# Redesigning a minibinder for the IS66 accessory protein TnpB

The target was the bacterial IS66 family insertion sequence element accessory protein TnpB.

Target sequence: MMLIPDLKKTALFIRPGITDMRKQIIGLSCLVQKELESDPFASCLFLFCNRQKRILKALWWDRNGFCLWQKRLEKDRFPWPSGEGEARQISVEELKMLLSGIDFWKAHKTLDYRSV

Starting binder sequence: SKERRKRLYREAFERLLEEVKKRGDEEVARILEEMLASGDAAKGFATMVEEMRARGISEDKVLEALNIYFRLYQEVIKEQ

Here is the predicted structure of the unmutated complex.
Amino acid sequence: MMLIPDLKKTALFIRPGITDMRKQIIGLSCLVQKELESDPFASCLFLFCNRQKRILKALWWDRNGFCLWQKRLEKDRFPWPSGEGEARQISVEELKMLLSGIDFWKAHKTLDYRSV
Amino acid sequence: SKERRKRLYREAFERLLEEVKKRGDEEVARILEEMLASGDAAKGFATMVEEMRARGISEDKVLEALNIYFRLYQEVIKEQ
Repeated sequence: MMLIPDLKKTALFIRPGITDMRKQIIGLSCLVQKELESDPFASCLFLFCNRQKRILKALWWDRNGFCLWQKRLEKDRFPWPSGEGEARQISVEELKMLLSGIDFWKAHKTLDYRSV
Repeated sequence: SKERRKRLYREAFERLLEEVKKRGDEEVARILEEMLASGDAAKGFATMVEEMRARGISEDKVLEALNIYFRLYQEVIKEQ
């Protein structure tokens, strides 16, 4: 499983709030640039979540193409930050907690401090 | 840094235009030339996508142009 070979060298960003999961590579990349005012090219991975917080998509550029990864939870919901505005940077450890369903937003104010 | 980002976007866009011309896609090349003349190239690739779609460019061609642009942008960044 080789989603990203070196997540420690990849900047991880979350788009707060609800993202329309009908968007695919073009739609999500445009959303990154236009609404998040961020650059999806330089060793960055962007994360999006649907309204029900059961589907997560991860978008990143890998050498010669975009990769789009999807995870769907069977029972639980992703602890996704609400709100609007800029992408928020997270650490690899915070990504691991997020994917495991651990709500770290209230316990780790560092995420609010490190918005992009 | 907004100004740096705009400069890098424009540089990558100019390289994209060169590549599109080499491939002989006259319709896309005209769109890119118009965006360079108007200053829209400095706004980034999302504006390019909007313009191409408004002109009826197929989704396959939009994706192709976008992938080339992204590769060229990576080259521009490395040269900084």

All structures and binding outcomes described here were predicted by computer, and none was measured in the lab.

## Round 1: F45Q

The starting design served as the first template. Its Phe45, in helix 3, lay against target Ser29, Cys30, Gln33 and Pro40 and made a backbone hydrogen bond to Gln33. The predicted affinity conferred by F45Q trailed that of the template. The variant could not be placed reliably on the target, perhaps because a flexible, polar glutamine replaced the broad aromatic surface poorly.

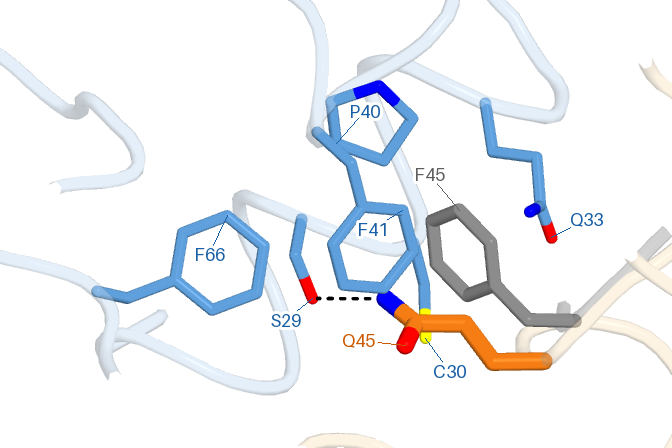
F45Q beside target Ser29, Cys30, Gln33 and Pro40, with the old side chain gray, the new one orange and target residues blue. Only one of the repeated predictions is pictured each time, with dashes for its possible hydrogen bonds; the description keeps to bonds found in a majority of the models.

## Round 2: E51M/Q74R

Binder Glu51, in helix 3, had no lasting target contact, while Gln74, in helix 4, rested on target Phe41 and Trp61. What E51M/Q74R did, basically, was reduce predicted binding. No dependable arrangement of the complex emerged. Position 74 was the likelier cause because it faced the target, but the two effects could not be separated.

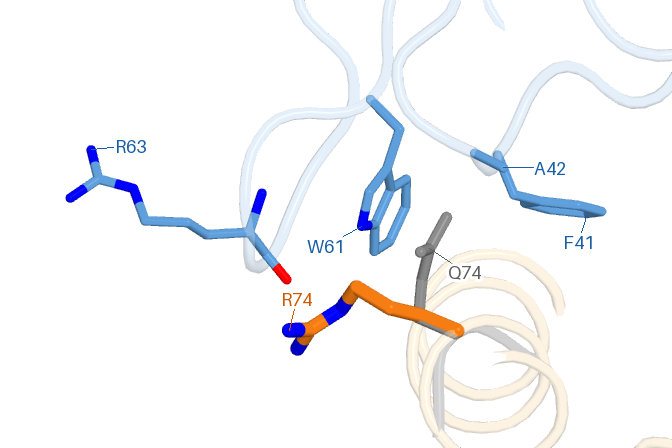
Q74R laid onto the template's pose, near target Phe41, Ala42, Trp61 and Arg63.

## Round 3: E50W/L63I

Binder Glu50, in helix 3, formed a salt bridge with target Lys34, and Leu63, in helix 4, met target Ile26. Once E50W/L63I was introduced, the modelled interaction weakened. The binder's placement became uncertain. Tryptophan cannot form a salt bridge, and isoleucine branches closer to the backbone than leucine, so either change could have spoiled the fit.

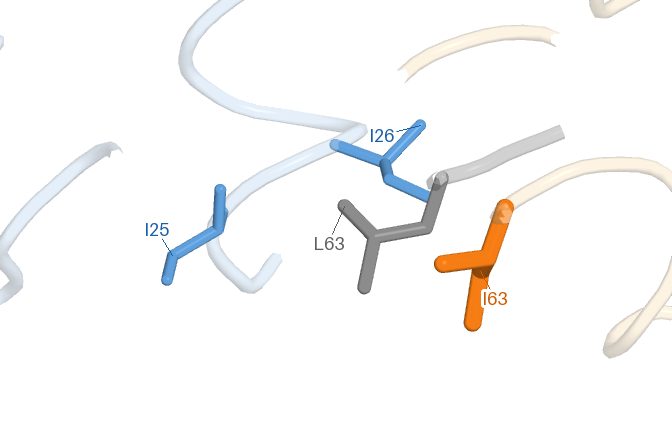
L63I beside target Ile25 and Ile26.

## Round 4: M35Q/R71I

Binder Met35, in helix 2, made no consistent target contact, and Arg71, in helix 4, only grazed target Trp61. With M35Q/R71I, the binder was expected to bind more tightly, and this variant became the template. Gln35 stayed out of the interface, whereas Ile71 settled against Trp61. A compact hydrophobic group on the indole ring plausibly explained the gain, although neither change was tested alone.

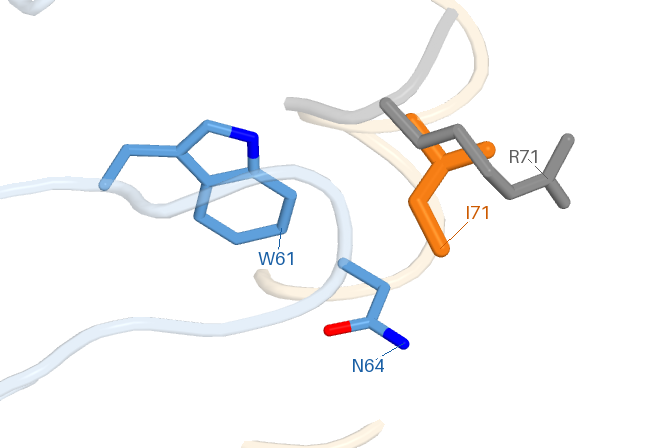
R71I beside target Trp61 and Asn64.

## Round 5: Q74K

In the new template, binder Gln74 just brushed target Trp61. The computed affinity with Q74K fell short of the template's. Lys74 leaned on Trp61, but binder Tyr73 lost both its hydrogen bond and its packing with target Asp39. The local gain seemed to cost more at the neighbouring position than it was worth.

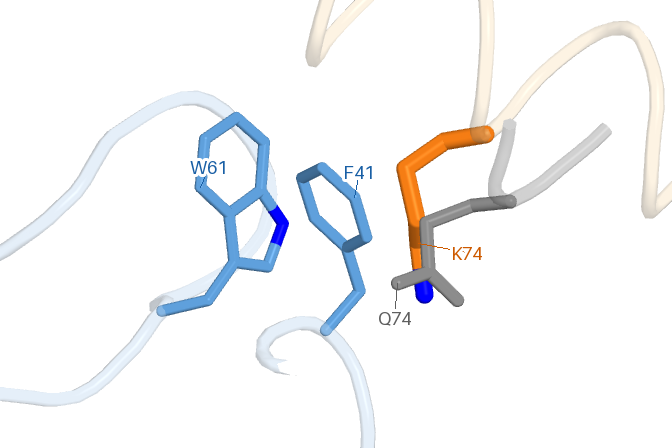
Q74K beside target Phe41 and Trp61.

## Round 6: F45L

Binder Phe45 covered target Ser29, Cys30 and Gln33, with its backbone still hydrogen-bonded to Gln33. What F45L did was reduce predicted binding sharply. No trustworthy pose was found. Since leucine is also nonpolar, hydrophobicity alone was apparently insufficient, and the ring's size and flat shape probably mattered against this target helix.

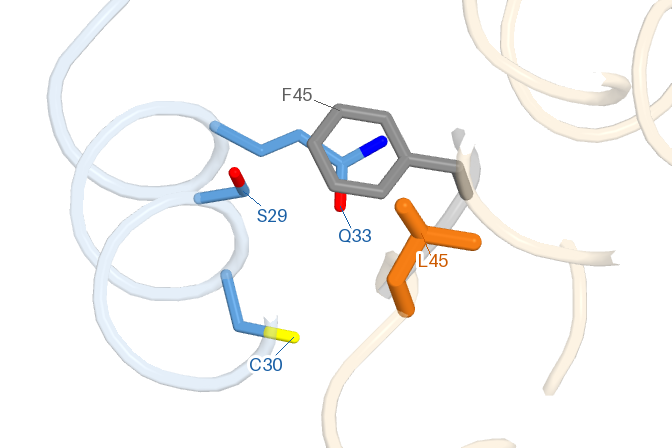
F45L beside target Ser29, Cys30 and Gln33.

## Round 7: Y9R

Binder Tyr9, in helix 1, made glancing contact with target Gln33, Ser38 and Pro40. Once Y9R was introduced, the predicted interaction strengthened, and the change was carried forward. Arg9 only skimmed Gln33, but binder Lys43 gained a backbone hydrogen bond to that same target residue. The benefit may have been indirect, through a small shift in how the binder sat. A positive charge might also have suited nearby target Asp39, though no salt bridge appeared.

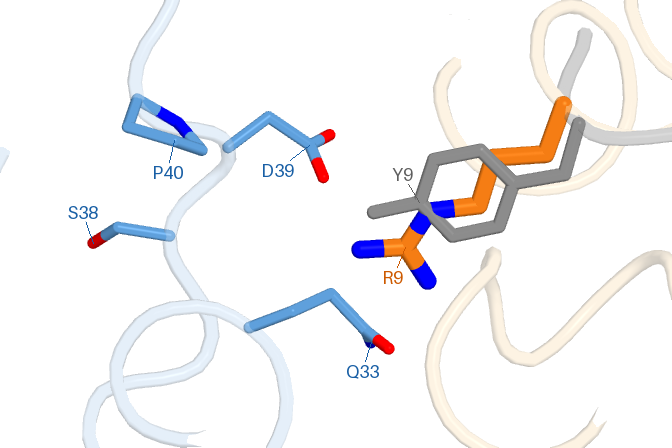
Y9R beside target Gln33, Ser38, Asp39 and Pro40.

## Round 8: Q74K

With Arg9 in the template, binder Gln74 now lay against target Phe41. With Q74K, this binder was expected to bind less tightly. Lys74 scarcely reached target Arg63, and binder Asn67 came away from target Trp61. Every lysine or arginine variant at position 74 had thus fared worse, suggesting that a long cationic side chain sat poorly here, possibly because of the like charge on Arg63.

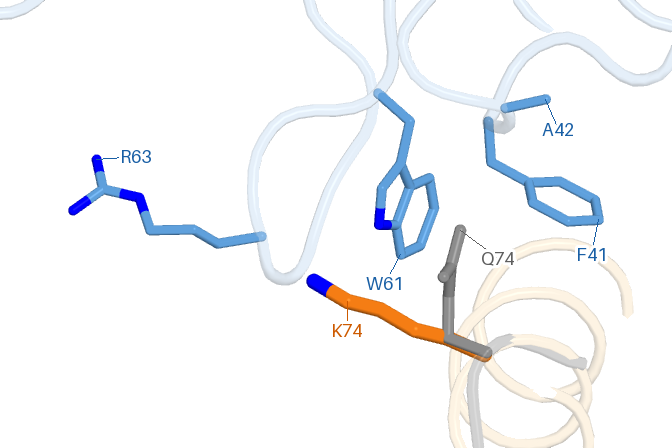
Q74K beside target Phe41, Ala42, Trp61 and Arg63.

## Round 9: V62I/F70L

In binder helix 4, Val62 touched target Ile26, and Phe70 sat among target Pro40, Phe41, Trp61 and Phe66. The predicted affinity conferred by V62I/F70L was below the template's. Ile62 still met Ile26, and Leu70 kept all the old partners except Pro40. Elsewhere, binder Ile71 gained contact with target Asn64, while binder Arg53 left Ile26. That rearrangement may have been unfavourable, but it could not be assigned to either change.

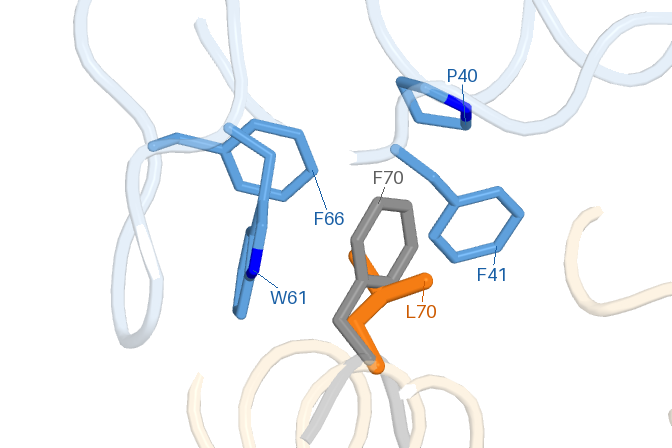
F70L beside target Pro40, Phe41, Trp61 and Phe66.

## Round 10: E50D

Binder Glu50 was paired with target Lys34, and E50D shortened it by one methylene group. What the change did, basically, was leave predicted binding about as it was, and the template kept glutamate. Asp50 preserved the salt bridge, although the backbone hydrogen bond from binder Lys43 to target Gln33 disappeared. The flexible target lysine could probably accommodate either acid.

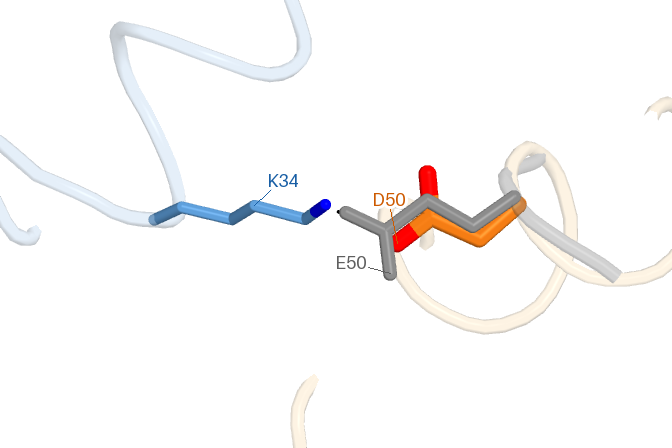
E50D beside target Lys34.

## Round 11: G44D

Binder Gly44, in the loop before helix 3, lightly touched target Gln33. Once G44D was introduced, the computed interaction weakened. Asp44 pressed against Gln33, but binder Lys43 lost its backbone bond to that residue, and binder Arg53 lost contact with target Ile26. Adding a side chain may have crowded the loop or restricted a backbone shape that glycine allowed.

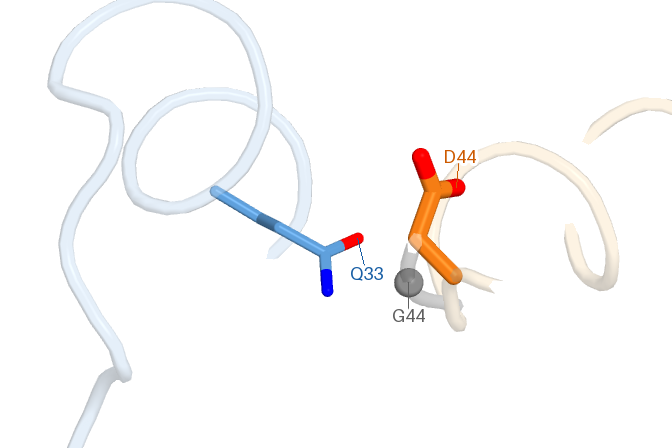
G44D beside target Gln33.

## Round 12: R9Q/E50F

Binder Arg9 made marginal contact with target Gln33, and Glu50 held its salt bridge to target Lys34. With R9Q/E50F, the binder was expected to hold the target less tightly. Neither new residue engaged the target consistently. Losing the charge pair was a reasonable explanation, given that aspartate had been tolerated, but removing Arg9 could also have contributed.

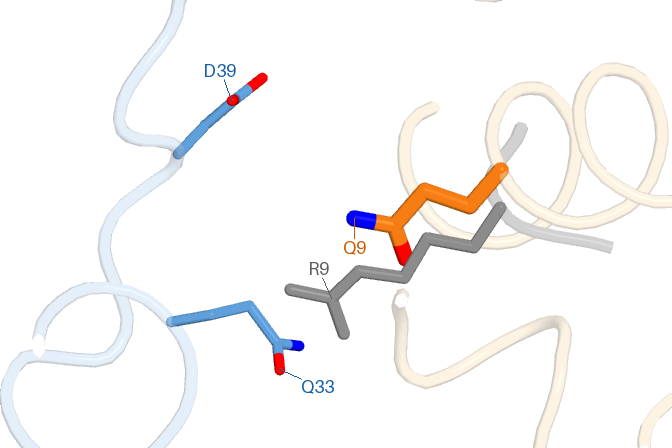
R9Q beside target Gln33 and Asp39.

## Round 13: F45R/E59M

Binder Phe45 rested on target Ser29, Cys30 and Gln33, while Glu59, in helix 4, only grazed target Ile26. The predicted affinity conferred by F45R/E59M trailed far behind the template's. The complex had no reliable geometry. Placing a charge where the ring had been was the likely problem, in line with the earlier replacements of Phe45, though a role for E59M could not be excluded.

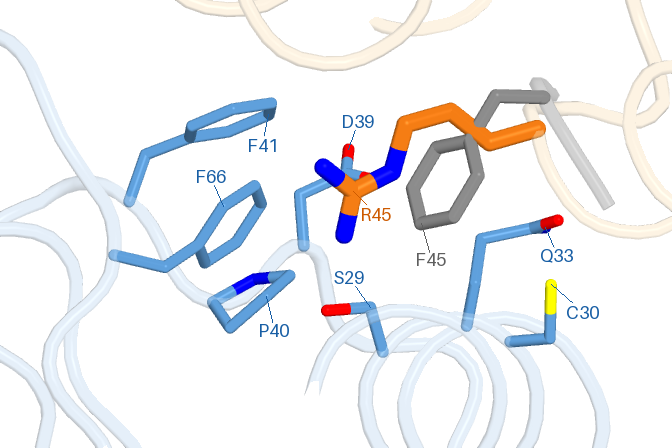
F45R laid onto the template's pose, near target Ser29, Cys30, Gln33, Pro40 and Phe41.

## Round 14: N67Y

Binder Asn67, in helix 4, lay against target Trp61. What N67Y did was cut modelled binding substantially. Tyr67 still contacted Trp61, but binder Lys43 lost its backbone bond to target Gln33, and binder Arg53 parted from target Ile26. The larger ring may have nudged the binder out of position. The same losses had accompanied a smaller decline with G44D, so they did not fully explain this one.

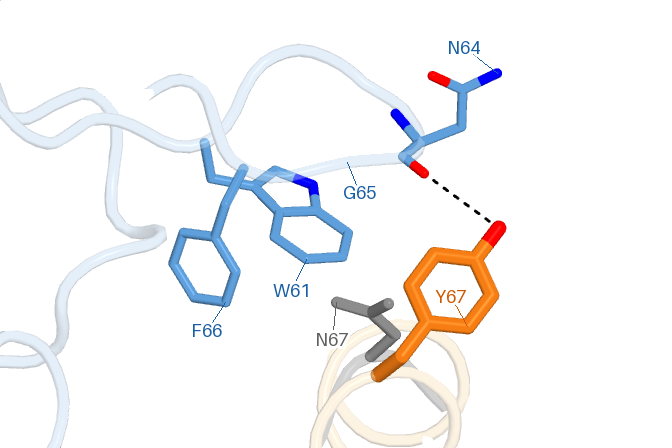
N67Y beside target Trp61, Asn64, Gly65 and Phe66.

## Round 15: L66S

Binder Leu66, in helix 4, spanned Ile26 and Phe66 of the target. Once L66S was introduced, the predicted interaction weakened greatly. The binder could no longer be positioned with confidence. Small, polar serine probably left a gap between these hydrophobic residues, one on a target helix and the other on a strand.

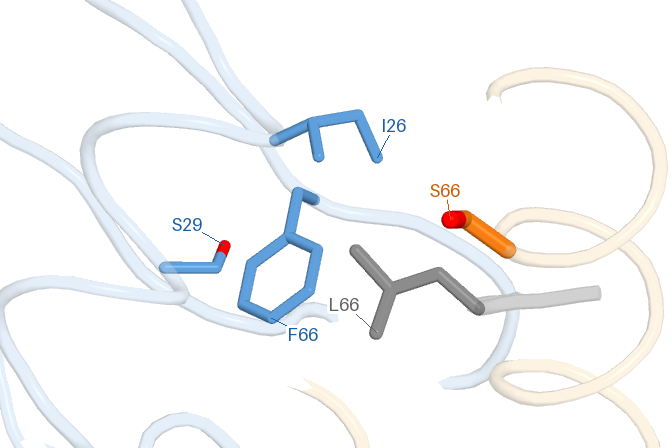
L66S beside target Ile26, Ser29 and Phe66.

## Round 16: F70G

Binder Phe70 contacted target Pro40, Phe41, Trp61 and Phe66. With F70G, the binder was expected to bind more tightly, and the variant became the template. Gly70 only brushed Phe41 and Trp61, but binder Phe45 now reached target Phe41, and binder Ile71 reached target Asn64. Binder Lys43 lost its backbone bond to target Gln33, and binder Asn67 left Trp61.

Removing the side chain may have let neighbouring residues settle closer to the target. Leucine, tried alongside V62I, would have freed much less room. Glycine usually destabilizes a helix, so any improvement in fit presumably outweighed that cost.

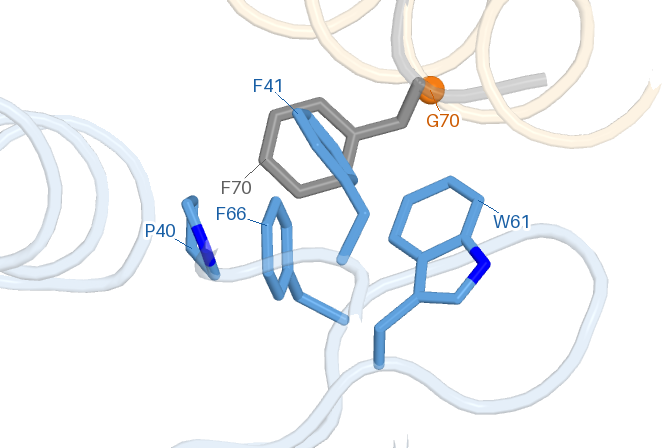
F70G beside target Pro40, Phe41, Trp61 and Phe66.

## The final design

The best design carried Y9R/M35Q/F70G/R71I. It was predicted to bind far better than the starting design, and its interface was modelled with confidence.

Final binder sequence: SKERRKRLRREAFERLLEEVKKRGDEEVARILEEQLASGDAAKGFATMVEEMRARGISEDKVLEALNIYGILYQEVIKEQ

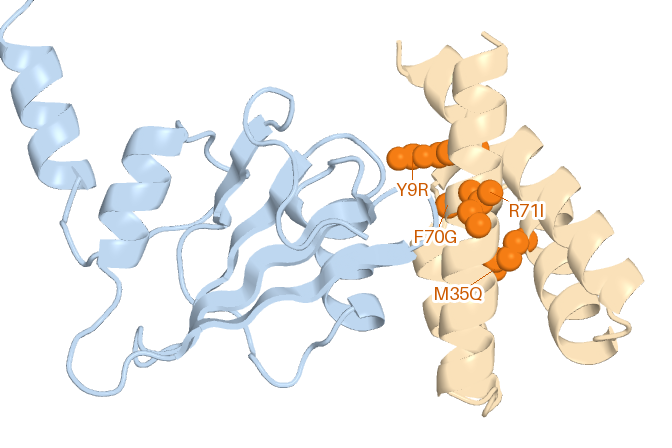
The whole final complex, with the target pale blue, the binder pale orange and side chains that differ from the start shown as orange spheres.

## What the target wants from a binder

On binder helix 3, the predictions favoured phenylalanine at position 45, against target Ser29, Cys30, Gln33, Pro40 and Phe41. They also appeared to favour an acid of either length at position 50, opposite target Lys34. The small nonpolar Ala46 and Val49 covered target Cys30 but were never varied.

On binder helix 4, they favoured hydrophobic Leu66 between target Ile26 and Phe66, with binder Val62, Leu63 and the helix 3 residue Arg53 also surrounding Ile26. Near target Phe41 and Trp61, the preferred binder residues were glycine at 70, isoleucine at 71 (introduced together with Gln35) and neutral glutamine at 74. In the final model, Gln74 hydrogen-bonded to the backbone of Phe41, while binder Tyr69 and Tyr73 lay against that residue. At the edge of the interface, arginine was preferred to tyrosine at binder position 9.

The predictions argued against replacing binder Phe45, making position 66 small and polar, or placing a large ring at 67, aspartate at 44 or a positive charge at 74. They favoured side chains that let the whole interface fit, since a new local contact could cost others elsewhere.